Designing a nanobody against an archaeal HMA domain

The target is an HMA domain-containing protein from unclassified Candidatus Micrarchaeota.

Target sequence: MKKKVGIIGMTCHSCETLLTEAALEVKGVSSARADAKKGVLEVEVENAAALRNVFKAVEESGYSVKGVE

Starting nanobody, numbered sequentially along the chain: QVQLVESGGGLVQAGGSLKVSCAASGRTFSRYSMAWFRQAPGKEREFVSGINVGGRTYYADSVKGRFTISRDNTKNTVSLQMDSLKPEDTAVYYCAALPGDMSELDEEELYIYWGQGTQVTVSS

The predicted pose of the binder on its target:
């Protein structure tokens, strides 16, 4: 499943790298790319549990989830 | 971290009303979509009602017109007003939180934070 996760607080390139790496460490995530200009984290997730764990990784990294498209 | 504590459960006669509430503590309650789930003895947990960040409400068909969900971001609470209660509404009611403004609130697997539950018993 491809998901665009809206992110609050991602404003710089190092933020993109941090969040991309955190998302890729989640079990069931096959790809991730954070884009600070769009304020989104694009992920490919296996199931709903993987997506939940992406949300958790976002919060643990110090950012907030705005929503999912 | 968000901690959720339910209250307001109890025993009520069929046709009666009860309000359950969920108090949230921790950061940024206003950035979470909130839901109520319930689990009756011997049954799977099921979605009851949800309210997203923007205030849009959602109801399972079995409770539409009888239950009303609301939130108060200044008190960090979500409440479920339950009217016209039936014995079939007997269950443990759980509050749950999902970060962000979501359009589908009935997917149990997406919820990060869960309360311990409050018992609602409807007698005939």
């Amino acid at each position: 499943m491809k998901k665009k996760v809206g992110i609050i607080g991602m404003t710089c390139h190092s933020c993109e790298t941090l969040l991309t790496e955190a998302a890729l460490e989640v079990k069931g995530v096959s790809s991730a790319r954070a884009d600070a200009k769009k304020g989104v984290l694009e992920v490919e997730v296996e199931n709903a549990a993987a997506l939940r764990n992406v949300f958790k990784a976002v919060e643990e990294s110090g950012y907030s989830v705005k929503g999912v498209e | 971290q968000v901690q959720l504590v339910e209250s307001g459960g109890g025993l009520v006669q069929a046709g009666g009303s009860l309000k359950v509430s969920c108090a949230a503590s921790g950061r940024t309650f206003s950035r979470y979509s909130m839901a109520w789930f319930r689990q009756a003895p011997g049954k799977e947990r099921e979605f009851v009602s949800g309210i997203n960040v923007g205030g849009r409400t959602y109801y399972a068909d079995s409770v539409k017109g009888r239950f009303t969900i609301s939130r108060d971001n200044t008190k960090n609470t979500v409440s479920l007003q339950m009217d016209s209660l039936k014995p079939e509404d007997t269950a443990v009611y759980y509050c749950a939180a999902l970060p962000g403004d979501m359009s589908e609130l009935d997917e149990e697997e997406l919820y990060i934070y869960w309360g311990q539950g409050t018992q609602v018993t409807v007698s005939s």

Every structure here, and every gain, loss or tie in binding, is computed rather than measured.

We begin with L110R in the binder's CDR3, where the leucine rests against A48 and L51 on a target helix. The predicted affinity shows a large decline from the starting design. The variant has no reliable bound structure, but burying a charge against these nonpolar residues is probably costly. The starting design remains the current lead.

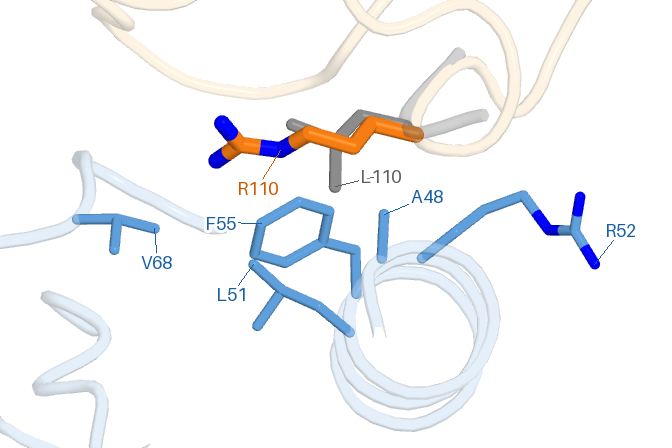
L110R beside target A48, L51, R52 and F55, with the old side chain in gray, the new one in orange and target residues in blue. These views use one predicted model apiece and draw its polar contacts as dashes; some don't hold up in repeat predictions, and the text doesn't count them.

The next step is G100W, at a CDR3 glycine that only grazes target V65, K66 and G67. Relative to the current lead, the mutation makes the predicted interaction much weaker. The complex cannot be modelled with confidence. Tryptophan may simply not fit where the loop passes the target's strand.

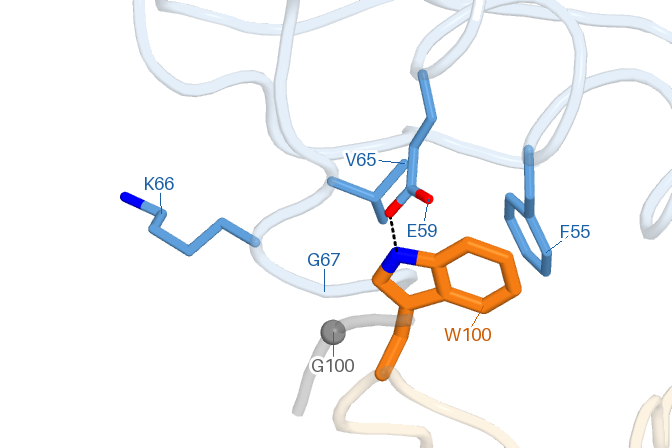
G100W with target F55, V65, K66 and G67.

G100V puts a small, branched side chain at the same spot beside the target's strand. It probably brings a large loss in affinity, according to the prediction. Again no dependable binding arrangement emerges, which suggests that even modest bulk is a problem.

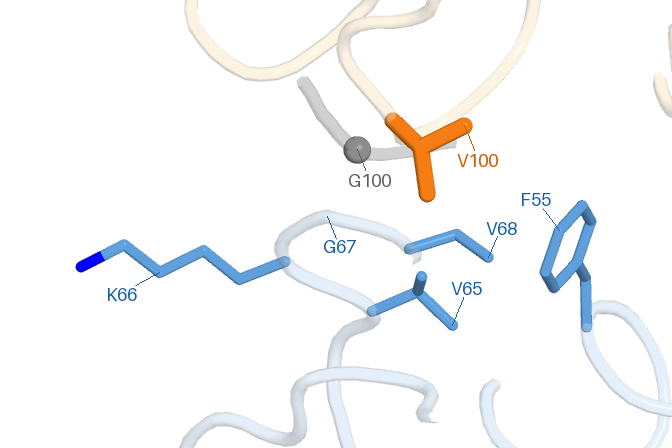
G100V with target V65, K66, G67 and V68.

G100E replaces that glycine with a flexible acid near target K66. Carrying it, the binder is predicted to bind far worse than the current lead. Its placement on the target is uncertain, and any attraction to the lysine apparently fails to compensate.

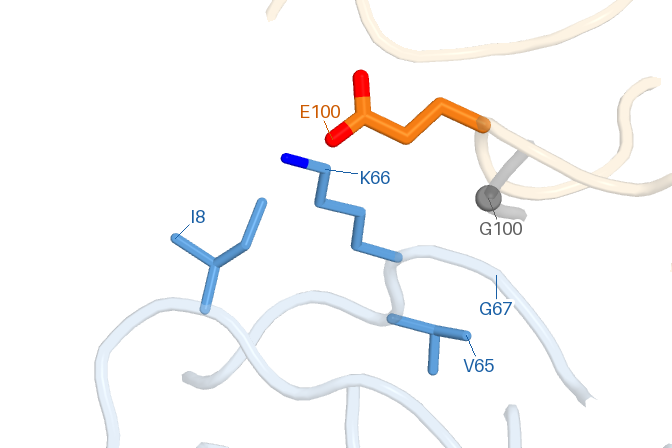
G100E with target I8, V65, K66 and G67.

G100P exchanges the same lightly touching glycine for a ring that restrains the backbone. Predicted affinity falls steeply from that of the current lead. The proline makes a main-chain hydrogen bond with target G67, and binder D101 settles against target K66. However, binder R31, L98 and E107 lose their packing on target I8, F55 and A48, respectively. Since such different replacements all fare badly, the loop likely needs glycine's tiny size or its backbone freedom.

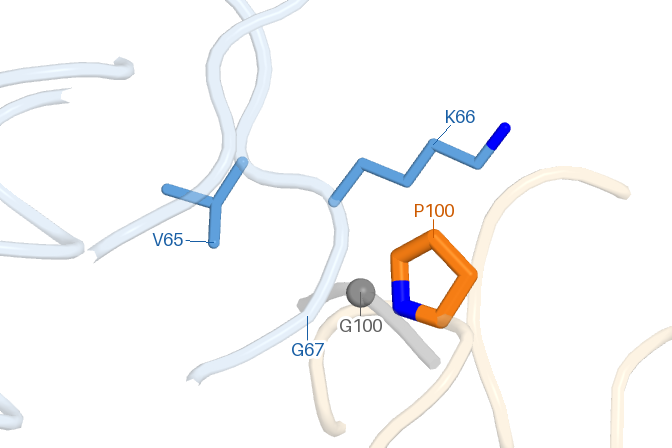
G100P with target V65, K66 and G67.

R31F/M102S/L110Y changes three binder residues together. R31, in CDR1, lies against target I8, while M102 covers target F55, G67 and V68, and L110 meets target A48 and L51. The combination makes the modelled interaction much weaker than the current lead's and yields no trustworthy complex. Losing methionine's nonpolar surface is one plausible cause, but we cannot separate the three effects.

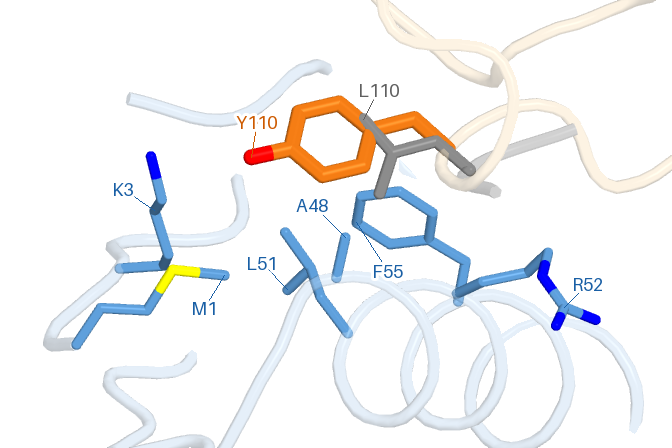
L110Y, one of the three mutations, with target A48, L51, R52 and F55.

I112V shortens a CDR3 side chain that sits on target F55 and K56. The prediction points to a gain in affinity. Valine keeps both contacts, and binder P99 now also packs against target E59. Removing a methyl group may let the loop seat more snugly on the helix. This variant becomes the current lead.

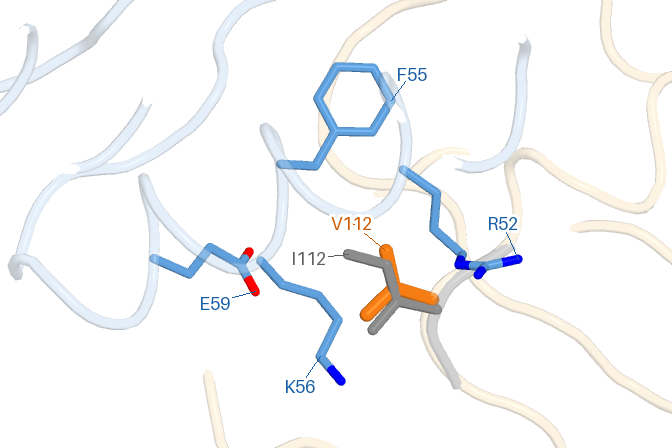
I112V with target R52, F55, K56 and E59.

Y111G removes a CDR3 ring that only brushes target R52. With this mutation, the binder is expected to bind far worse than the current lead. No convincing bound structure is found, and so slight a contact does not explain the result. The tyrosine may support the loop's shape, or glycine may make the loop too mobile.

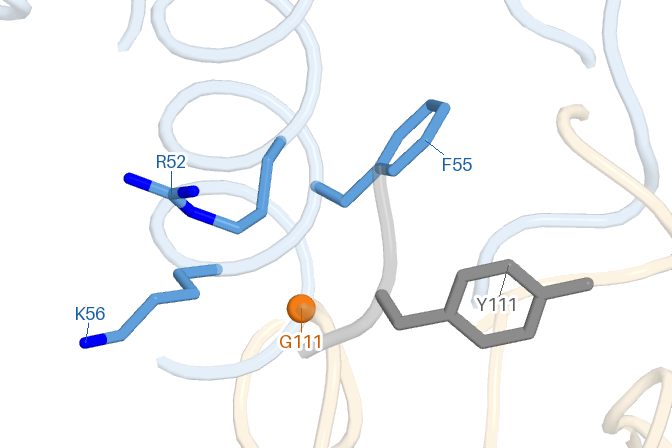
Y111G, laid onto the earlier design's pose, with target R52, F55 and K56.

R31L returns to CDR1, where the arginine in the current lead packs against target I8 and hydrogen bonds to target S64. Predicted affinity improves on the current lead. Leucine makes only glancing contact with target I8, S64 and V65, so added contact is not the explanation. Perhaps a compact nonpolar group is cheaper to place here than a long, charged one that must give up water and mobility. The current lead now carries R31L/I112V.

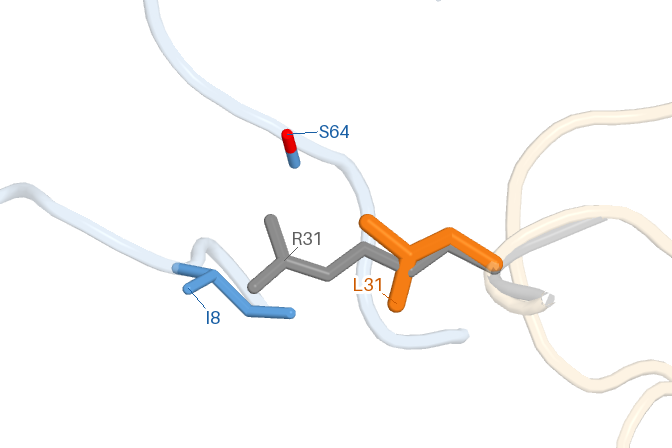
R31L with target I8 and S64.

L110W enlarges the binder leucine that lies on target A48 and L51. The computed interaction is neither stronger nor weaker than the current lead's. Tryptophan keeps the contact with A48 but loses L51, while binder D101 gains a backbone hydrogen bond with target V68. These changes may offset each other. Set beside L110R, the result suggests that this position tolerates bulk better than positive charge. The leucine stays.

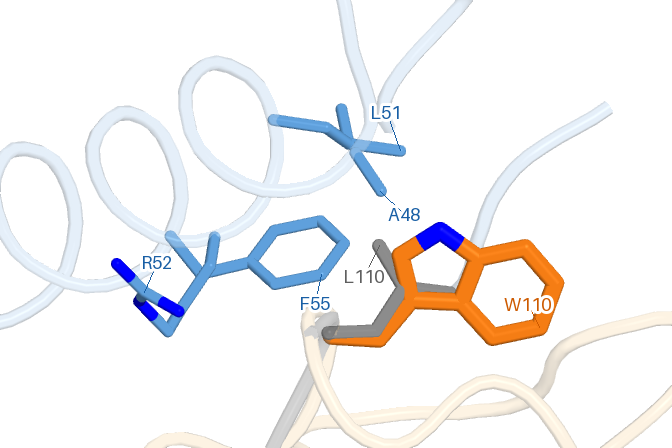
L110W with target A48, L51, R52 and F55.

L31N puts a polar amide in place of the leucine that skims target I8, S64 and V65. Our reading of the prediction is a loss in affinity. Asparagine hydrogen bonds to the backbone of target V65, and binder R27 to that of target E59. New hydrogen bonds need not help, because polar groups must surrender bonds with water to form them, and that may be the cost here.

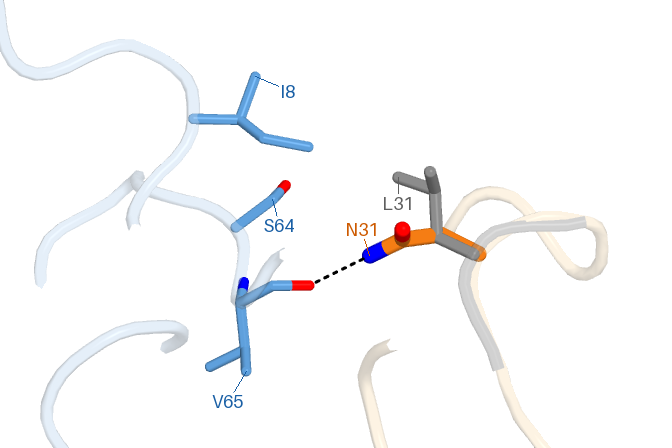
L31N with target I8, S64 and V65.

V112Y introduces an aromatic ring where the binder's valine meets target F55 and K56. The resulting binder is predicted to bind worse than the current lead. Tyrosine keeps those contacts, reaches target R52 and hydrogen bonds to target E59. Yet valine outranks both isoleucine and tyrosine, which suggests that a small side chain gives the better fit against this helix.

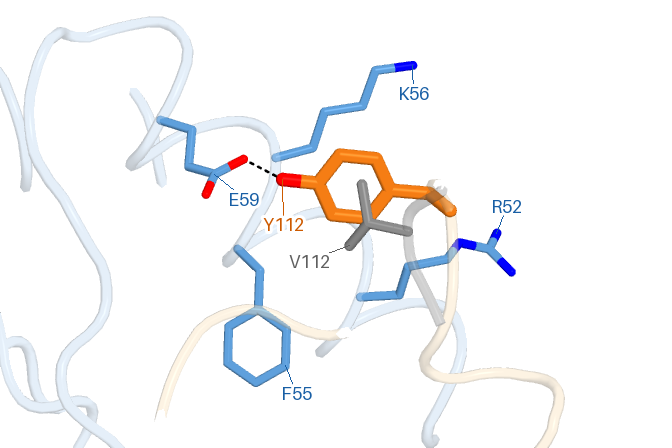
V112Y with target R52, F55, K56 and E59.

E107D shortens a CDR3 acid that leans on target A48. Predicted affinity shows no real departure from the current lead. Aspartate scarcely reaches A48, so that packing probably contributes little. The mutation is not kept.

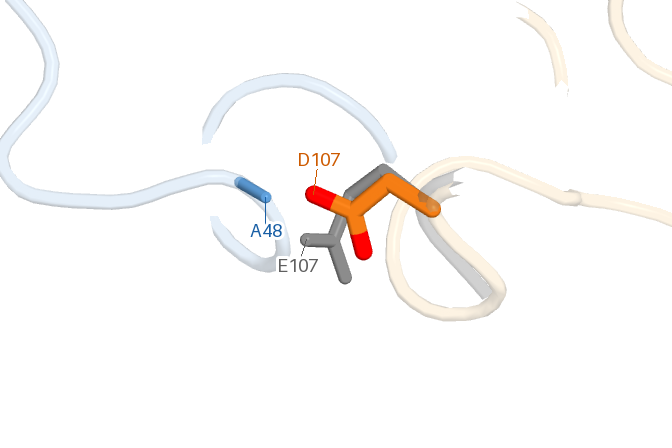
E107D with target A48.

P99V replaces a CDR3 proline nestled against target F55, E59 and V65. Relative to the current lead, it makes the predicted interaction much weaker. Valine touches the same residues, but neighboring binder L98 loses its contact with target F55. Proline's rigid backbone probably holds this stretch of the loop in position, a job that nonpolar character alone cannot do.

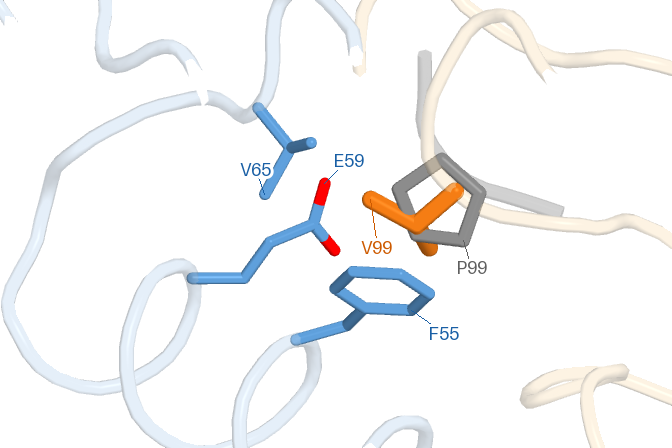
P99V with target F55, E59 and V65.

E109Q neutralizes a CDR3 glutamate that packs against target A48 and has both a salt bridge and a backbone hydrogen bond with target R52. The prediction suggests no real difference in affinity. Glutamine loses the salt bridge and keeps the other contacts. The charge pair therefore seems to be worth little, as is common on protein surfaces. The current lead retains E109.

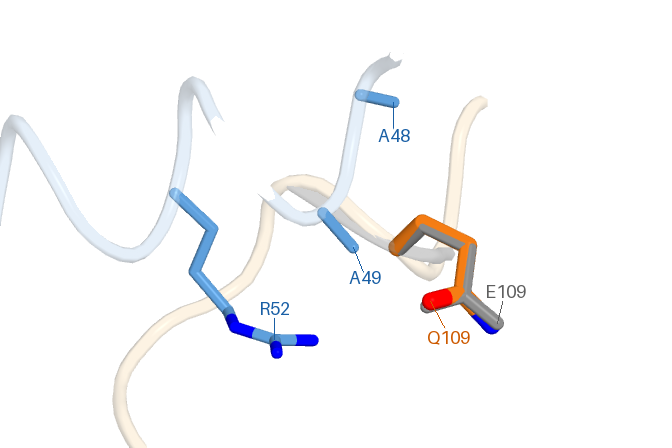
E109Q with target A48, A49 and R52.

L31Y tries a ring in place of the leucine lying loosely by target I8, S64 and V65. Carrying it, the binder is expected to bind worse than the current lead, even though tyrosine packs against I8 and S64. Arginine, asparagine and tyrosine all engage the target more than leucine does, and all rank below it. Their shared polar character may be the drawback, though the contacts do not settle this.

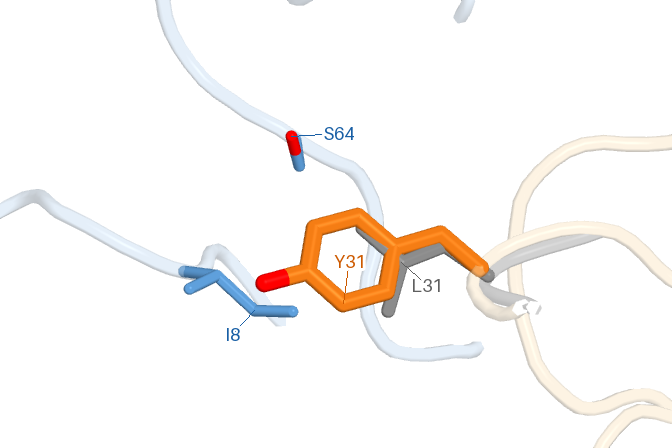
L31Y with target I8 and S64.

D101N/S103N/E107V alters three CDR3 positions. Binder D101 shares a backbone hydrogen bond with target K66, S103 has no lasting target contact, and E107 rests on target A48. Predicted affinity improves over the current lead. N101 preserves the backbone bond, N103 still makes no stable contact, and V107 only grazes A48, while binder E109 loses its salt bridge to target R52. These contacts do not explain the gain. Removing two negative charges may ease repulsion within an acidic loop, but no single mutation can be credited. All three are carried forward.

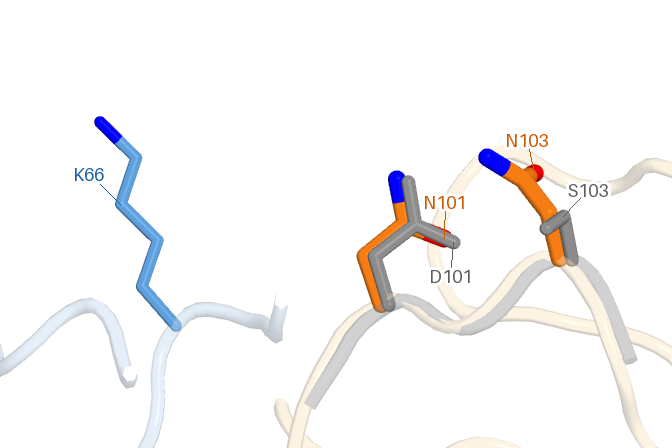
D101N and S103N with target K66.

The best design overall is thus R31L/D101N/S103N/E107V/I112V. It is predicted to bind far better than the starting design, and its interface is modelled with confidence.

Final sequence: QVQLVESGGGLVQAGGSLKVSCAASGRTFSLYSMAWFRQAPGKEREFVSGINVGGRTYYADSVKGRFTISRDNTKNTVSLQMDSLKPEDTAVYYCAALPGNMNELDVEELYVYWGQGTQVTVSS

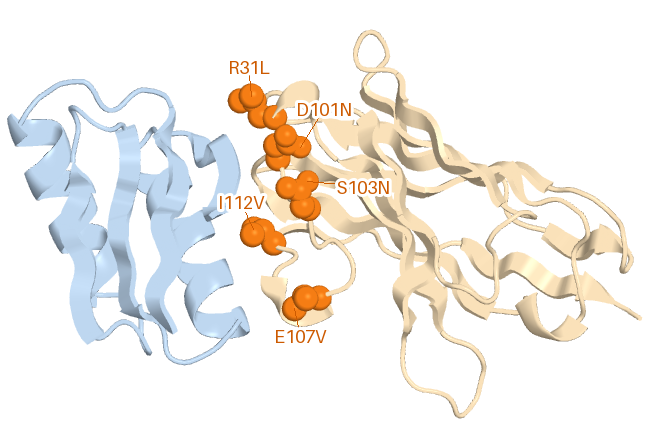
The final complex, with the target in pale blue, the binder in pale orange and side chains that differ from the start as orange spheres.

The predictions favor a binder that surrounds target F55 with nonpolar side chains, here L98, P99, M102 and V112. On one side, binder L110 covers target A48 and L51, and on the other, the backbone at binder position 101 pairs with target K66. Target E59 is the polar focus, accepting hydrogen bonds from binder Y32 and Y113 and forming a salt bridge with binder R27, although these residues were never varied.

In the binder, the predictions favor keeping P99, G100 and Y111, probably for the loop's shape, with a small valine at 112 and a compact, nonpolar leucine at 31. Position 110 accepts leucine or tryptophan, and the acids at 101, 107 and 109 appear dispensable. They argue against any side chain at 100, arginine at 110, tyrosine at 112 and polar groups at 31, even when a mutation adds a hydrogen bond.